The target is a DUF6968 domain-containing protein from Polyangium: MKAKSKTPVKKLPPSWIAEREYTRLDVPGRVVVRIGCPEPDPIKSAHGEVWRCPLQIEGLDLTQIEDLRLDKDAPLFGYGVDSMDALKNAFRSIHVLLKRHGTPLRWERTQEETFGLPVQVPTGYGVEFDRRMEEVINAIDAAISERLRPFYEQMERYEARRKARKKPRTE

The starting binder is a nanobody, numbered sequentially along its chain: QVQLVESGGGLVQSGDSLRLSCTASGRTFGIYIMGWYRQAPGKRRELVADITYSGRTNYADSVKGRFTISRDNTKDTVYLQMNSLKPEDTAVYYCNAFDLNKDVDYWGKGTQVTVSS

In silico complex, binder last:
């Protein structure tokens, strides 16, 4: 008779260590995303120890993302080769889930329609590839900044004029 | 950065069974969904079955009750047990893996399944 090992793995609530709030722009409501503390994954991979980082999205019905078939109320995780990698991937997974859900959100602290979360940048190809990716990203950022420079200069002139007024006109 | 290798295809008679396997290698962390698509000559590639990391399955209507998908996360391997095969199941079967972290799909090179009457 084979002895069965029944070590119950109690599902402990994650200790949430970070969160962000959004306002829904389609209907009244708010969305809160949370990141928990990374932990070793109890499911062993062919590649040895794997880490997982709990994540939560409150205020959206994630089962509406048809191609992912997410379980209602099931825990979600970002996965990685170590705790730092899992944490990074938890932020990335939240971004993917929000993007795929498709609900327009405003990041409350910025008042902008944005998730404010990292987009995919490939890693694991070595330091020369990483350097090239940074160069591409920096070039894009510089091009965007140049398109916005006239707007920022206009805003600076407006603020300078507002500060220079000593007595408002009553007309 | 993920490679998928299929095995188990072949030529069988109508009513026979066949088991396909697909093993992922490389940076397989974050592979949330693994599954099988098929493409017959002159037809579009279609979903056959897939399975999430937690074991939730999905099947095309044409294979429900005959095919069973399963997954071994310790081996990064997905299996498709195909029972009661019909000539209409003849196709190249492609393994697919979806990486939720990166929002990308990976594809195998495919394995031929031929069902003669």

All structures and binding outcomes here were predicted by computation, not measured.

## Candidate 1: Ile33Thr/Leu100Gly/Lys102Tyr

The binder's Ile33, in CDR1, lay against target Leu68. In CDR3, Leu100 met target Leu97, and Lys102 grazed target Arg92 and Gln120. The variant was predicted to associate far less readily than the starting design, which remained the running best. No reliable pose emerged. Trimming two hydrophobic side chains may have been costly, but the three effects could not be separated.

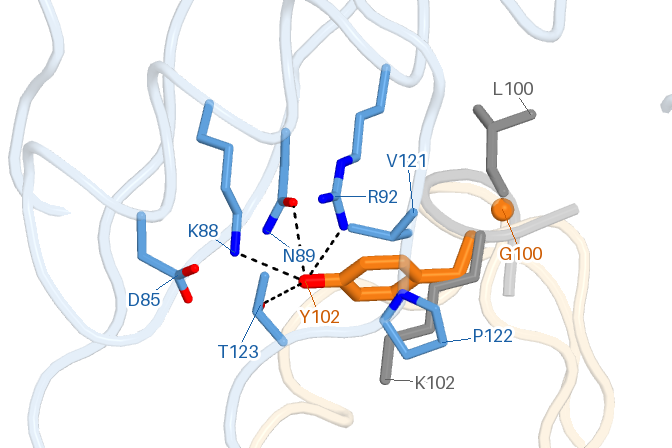
Lys102Tyr and Leu100Gly near target Asn89 and Arg92, with old side chains gray, new ones orange and target residues blue. Only one of the repeated predictions is pictured each time, with dashes for its possible hydrogen bonds; the description keeps to bonds found in a majority of the models.

## Candidate 2: Thr28Asp/Asp50Ser

Thr28 in CDR1 hydrogen-bonded to target His47, and Asp50 in CDR2 formed a salt bridge with target Arg69. According to the prediction, the variant bound about as well as the running best, and it was not kept. Asp28 only brushed target Tyr125, while Ser50 rested against Arg69. Both original bonds seemed dispensable, perhaps offset by new ones to the target backbone at Ile43 and Ala46.

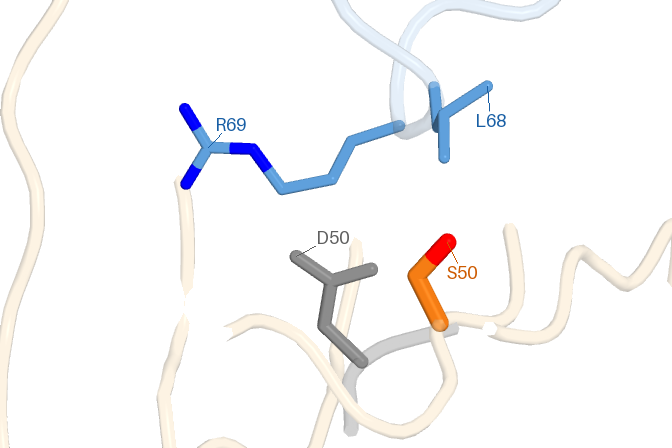
Asp50Ser beside target Leu68 and Arg69.

## Candidate 3: Asp103Gly

Asp103 in CDR3 touched target Val96 and formed salt bridges with target Lys99 and Arg100. This variant was expected to bind less tightly than the running best and was dropped. It could not be placed with confidence. Glycine probably suffered from leaving two positive charges unpartnered, and may also have loosened the loop.

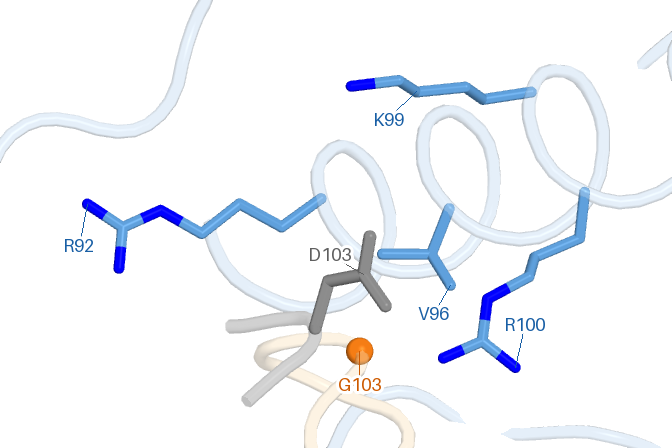
Asp103Gly with target Val96, Lys99 and Arg100.

## Candidate 4: Asn101Asp

Asn101 in CDR3 contacted target Asn89 and hydrogen-bonded to target Ser93 and the backbone of target Tyr79. The computed verdict was greatly reduced binding, so the running best stood. No dependable pose was found. Aspartate has nearly asparagine's shape, which suggests that its charge was costly to bury here, even with target Arg92 nearby.

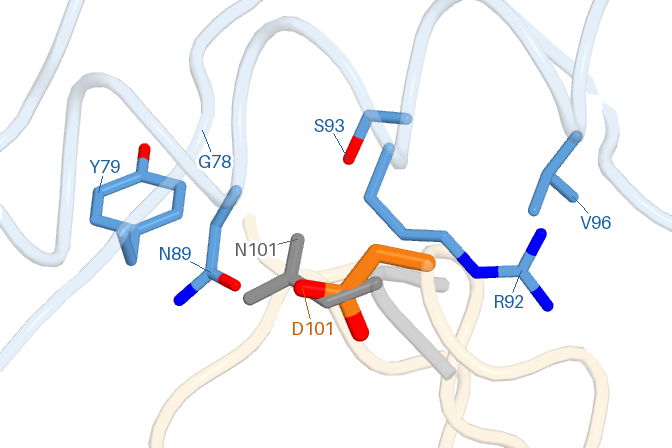
Asn101Asp laid onto the earlier design's pose, near target Tyr79, Asn89 and Ser93.

## Candidate 5: Tyr53Arg/Asn101Tyr

Tyr53 in CDR2 hydrogen-bonded to target Asp41 and lay against target Ile43 and Tyr79, while Asn101 held the contacts just described. The variant was predicted to associate more readily and became the running best. Arg53 still leaned on Tyr79. Tyr101 kept the bond to that residue's backbone and spread across target Gly78, Asn89 and Arg92. The larger, uncharged side chain may have filled this site better, though either change could have supplied the gain.

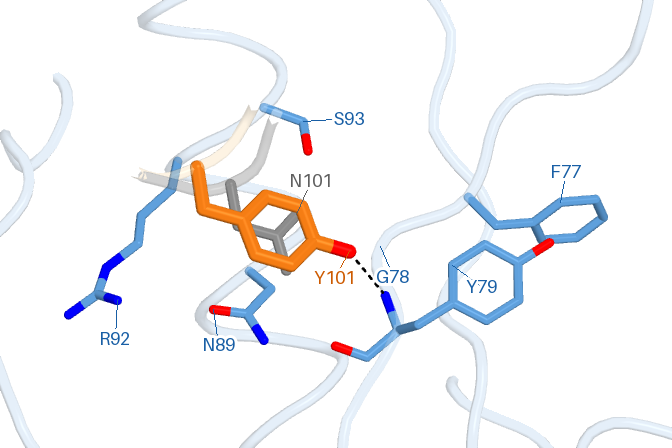
Asn101Tyr among target Gly78, Tyr79, Asn89 and Arg92.

## Candidate 6: Ile33Trp

Ile33 rested on target Leu68. According to the prediction, the variant bound worse than the running best, and it was discarded. Trp33 reached target Asp67, Leu68 and Arg69, but binder Tyr32 lost its packing on Leu68, and binder Phe29 left target Tyr79 and Gly80. The bulky ring probably displaced its CDR1 neighbours.

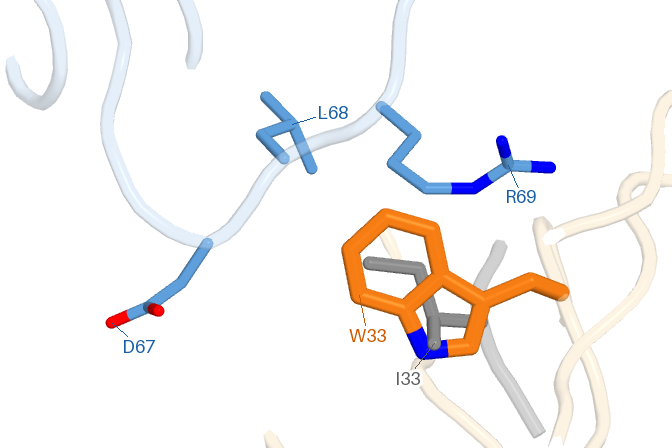
Ile33Trp against target Asp67, Leu68 and Arg69.

## Candidate 7: Ile33Phe

A smaller ring replaced the same isoleucine on target Leu68. This variant was expected to bind less tightly than the running best, so Ile33 stayed. Phe33 touched Leu68, and binder Arg53 gained a salt bridge to target Asp41. However, Tyr32 again lost its packing on Leu68 and Phe29 lost target Val50, suggesting that aromatics at position 33 crowded the loop.

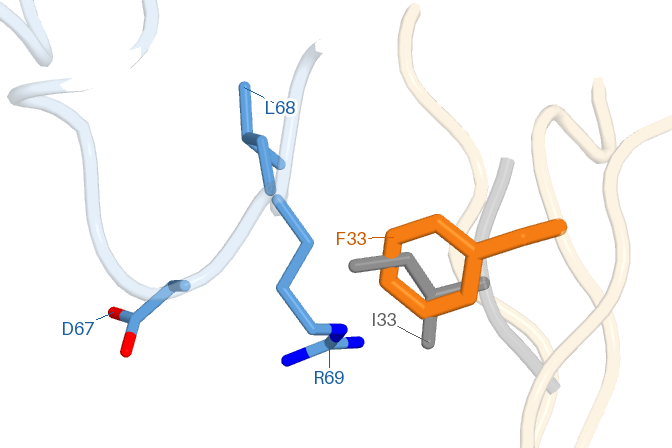
Ile33Phe beside target Asp67, Leu68 and Arg69.

## Candidate 8: Phe98Met

Phe98 in CDR3 sat against target Leu68 and Arg100. The computed verdict was essentially unchanged binding, and the running best was retained. Met98 only skimmed those two residues, so close packing by a ring was apparently not essential here.

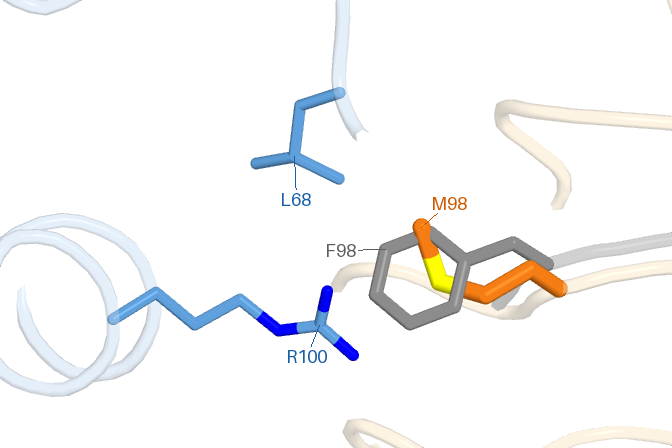
Phe98Met near target Leu68 and Arg100.

## Candidate 9: Phe98His/Leu100Gly

Phe98 contacted target Leu68 and Arg100, and Leu100 now lay on target Val96. The variant was predicted to associate far less readily than the running best and was set aside. It had no credible pose. Leu100Gly, shared with the first candidate, was a plausible cause because it stripped hydrophobic cover from a target helix, but histidine may have contributed.

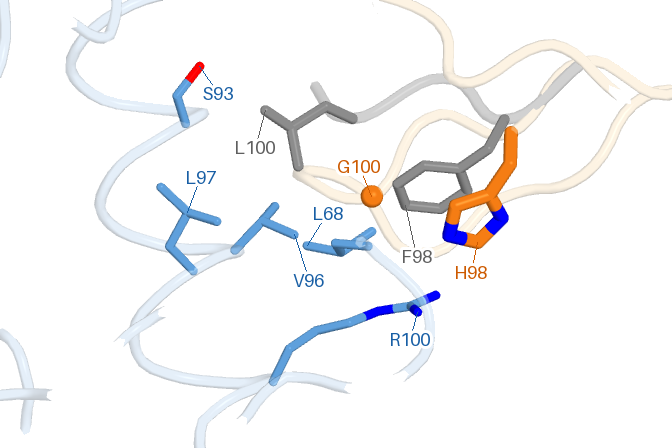
Leu100Gly and Phe98His laid onto the earlier design's pose, near target Leu68, Val96 and Arg100.

## Candidate 10: Phe29Ser/Ile33Asn/Arg56Lys

Phe29 in CDR1 covered target Val50, Tyr79, Gly80 and Val81, and Ile33 touched target Leu68. Arg56 in CDR2 formed a salt bridge with target Asp71. According to the prediction, the variant bound worse than the running best, which stayed in place. Lys56 preserved the bridge, but Ser29 met only target Glu49, and Asn33 hydrogen-bonded to the backbone of target Asp67. These polar contacts probably could not repay the lost hydrophobic packing.

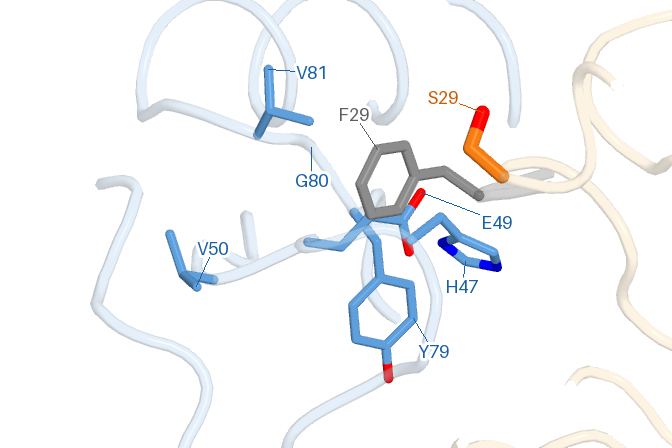
Phe29Ser near target Glu49, Val50, Tyr79 and Val81.

## Candidate 11: Tyr32His/Ile33Leu/Phe98Tyr

All three original residues touched target Leu68, with Tyr32 also reaching target Leu70 and Phe98 target Arg100. This variant was expected to bind more tightly and took over as the running best. His32 packed against Leu68 and hydrogen-bonded to its backbone, Leu33 met target Arg69, and Tyr98 added a hydrogen bond to Arg100 while keeping its packing. Adding polar bonds while still covering Leu68 may explain the gain, although no change was tested alone.

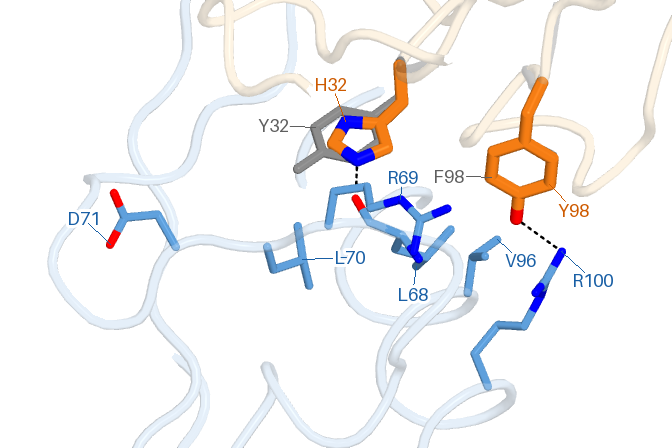
Tyr32His and Phe98Tyr around target Leu68, Leu70 and Arg100.

## Candidate 12: Arg27Tyr/Asp50Leu/Leu100Ser

Arg27 in CDR1 had no persistent contact in the running best. Asp50 paired with target Arg69, and Leu100 lay on target Ser93 and Val96. The computed verdict was greatly reduced binding, and none of the changes was kept. The binder shifted: Tyr27 hydrogen-bonded to target Asp85, Leu50 found no lasting partner, Ser100 moved to target Leu70, and His32 lost target Leu68. Since Asp50 had been replaceable earlier, shrinking Leu100 was again a suspect, though an unproven one.

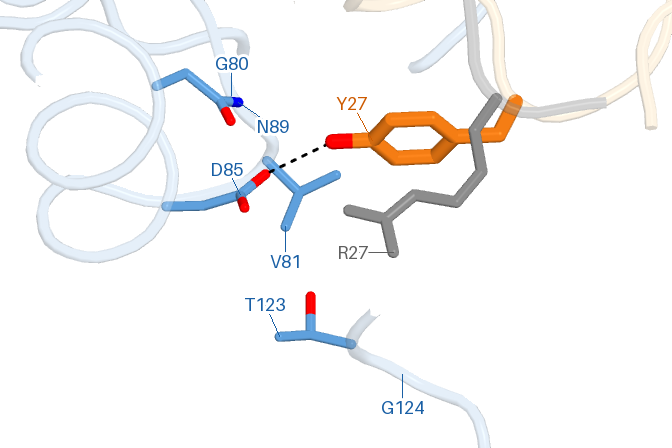
Arg27Tyr near target Val81, Asp85 and Asn89.

## Candidate 13: Phe29Glu/Leu33Phe

Phe29 covered the target patch of Val50, Tyr79, Gly80 and Val81, while Leu33 touched target Arg69. The variant was predicted to associate far less readily than the running best and was dropped. Glu29 gave up the patch and sat close to the like charge of target Asp85, and Phe33 contacted target Leu68. Repulsion and lost packing probably compounded the cost of a ring at position 33.

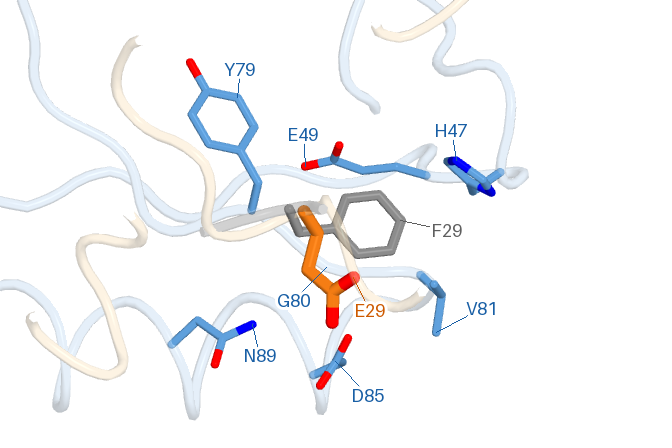
Phe29Glu near target Tyr79, Val81 and Asp85.

## Candidate 14: Tyr101Met

Tyr101 packed against target Asn89 and Arg92, hydrogen-bonded to the backbone of target Tyr79, and bonded to Arg92 through its own backbone. According to the prediction, the variant bound about as well as the running best, so tyrosine stayed. Met101 kept all of these contacts except the bond to Tyr79. Filling the site with an uncharged side chain seemed to matter more than that bond.

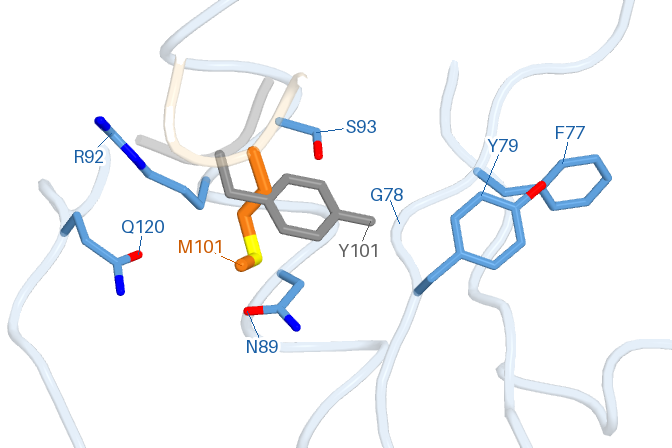
Tyr101Met among target Tyr79, Asn89 and Arg92.

## Candidate 15: Tyr98Asp/Tyr101Trp

Tyr98 lay on target Leu68 and Arg100 and hydrogen-bonded to the latter, while Tyr101 engaged target Tyr79, Asn89 and Arg92. This variant was expected to bind far less tightly than the running best and was not pursued. Asp98 formed a salt bridge with Arg100 but abandoned Leu68. Trp101 still packed on Asn89 and Arg92 but lost both hydrogen bonds. A charge beside Leu68, an oversized ring at position 101, or both may have been responsible.

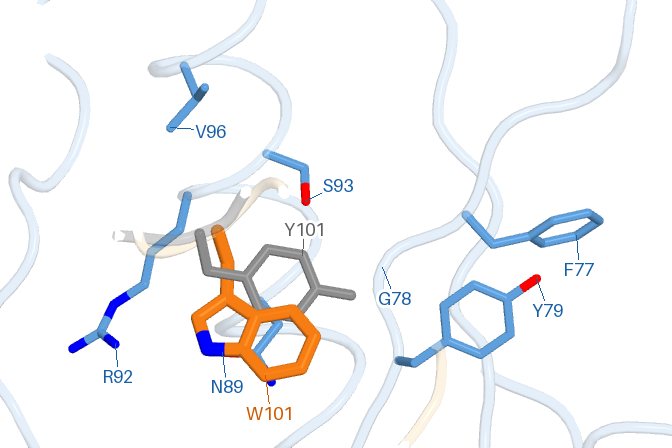
Tyr101Trp near target Tyr79, Asn89 and Arg92.

## Candidate 16: Arg53Lys/Leu100Phe

Arg53 leaned on target Tyr79, and Leu100 on target Ser93 and Val96. The computed verdict was reduced binding, leaving the running best unchanged. Lys53 made no stable contact. Phe100 additionally reached target Leu68 and Leu97, but His32 lost its packing on Leu68, and framework Thr74 lost a backbone bond to target Ala46. The ring may have crowded His32, or lysine may have been a poorer partner for Tyr79 than arginine's flat head.

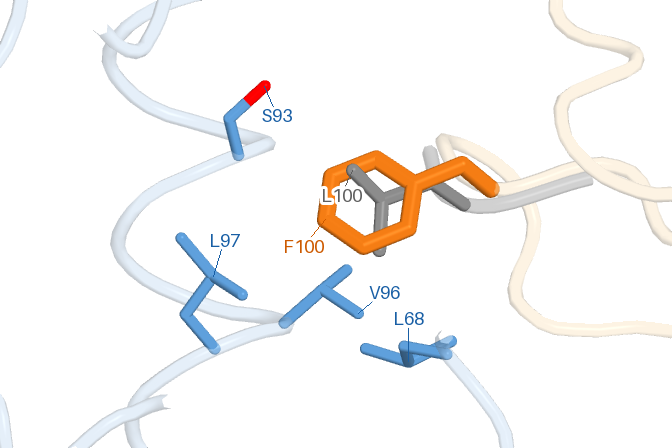
Leu100Phe against target Leu68, Ser93, Val96 and Leu97.

## Candidate 17: Phe29Ile

Phe29 lay on target Val50, Tyr79, Gly80 and Val81. The variant was predicted to associate more readily and became the running best. Ile29 traded Val81 for target His47 and kept the rest. Elsewhere, binder Arg56 gained a hydrogen bond to the backbone of target Arg69, and framework Asn73 made a backbone bond with target Ala46. A more compact side chain that was still hydrophobic probably let the binder settle more snugly.

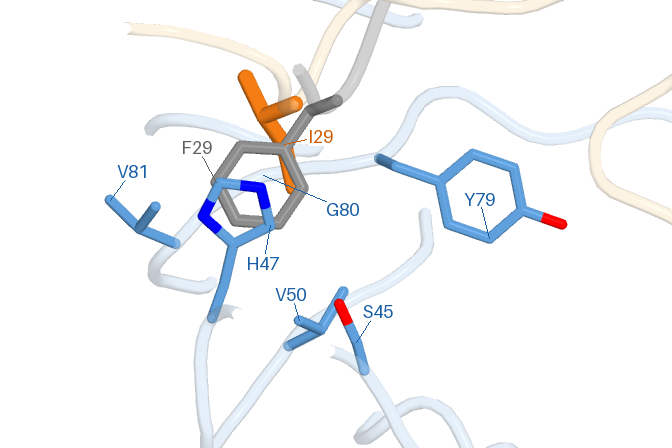
Phe29Ile among target His47, Val50, Tyr79 and Gly80.

## The final design

The best design overall carried Phe29Ile/Tyr32His/Ile33Leu/Tyr53Arg/Phe98Tyr/Asn101Tyr. It was predicted to bind far better than the start, with moderate confidence in the modelled interface.

Its sequence was: QVQLVESGGGLVQSGDSLRLSCTASGRTIGIHLMGWYRQAPGKRRELVADITRSGRTNYADSVKGRFTISRDNTKDTVYLQMNSLKPEDTAVYYCNAYDLYKDVDYWGKGTQVTVSS

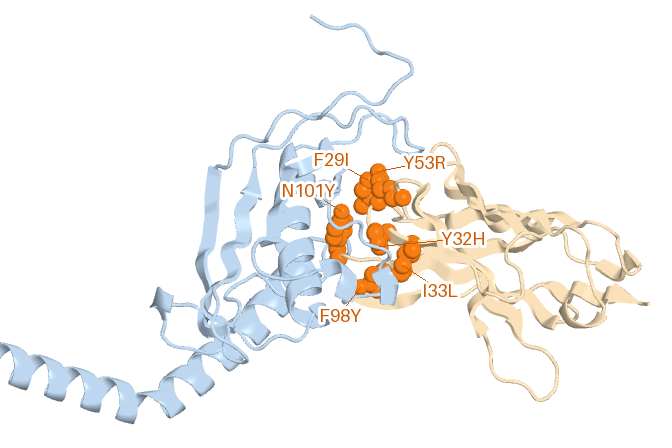
The whole final complex, with the target pale blue, the binder pale orange and the side chains that differ from the start as orange spheres.

## What this target wants

The predictions favored hydrophobic side chains of moderate size at three binder positions: isoleucine at 29 on target Val50 and Tyr79, leucine or isoleucine at 33 by target Leu68, and leucine at 100 on target Val96, although position 100 was never changed alone. Position 101 suited a sizeable uncharged residue, tyrosine or methionine, against target Asn89 and Arg92. His32 and Tyr98 covered Leu68 while making hydrogen bonds, but their separate contributions remained uncertain.

Among the charged residues, Asp103 facing target Lys99 and Arg100 had the clearest support. Arg53 and Arg56 paired with target Asp41 and Asp71 in the final model, whereas Asp50's bridge to target Arg69 appeared optional.

The predictions disfavored aromatics at 33, aspartate at 101 and glycine at 103. On the weaker evidence of combined changes, they also disfavored polar or acidic residues at 29, much smaller residues at 100, and pairing aspartate at 98 with tryptophan at 101. Larger side chains that gained contacts at their neighbours' expense were predicted to bind worse.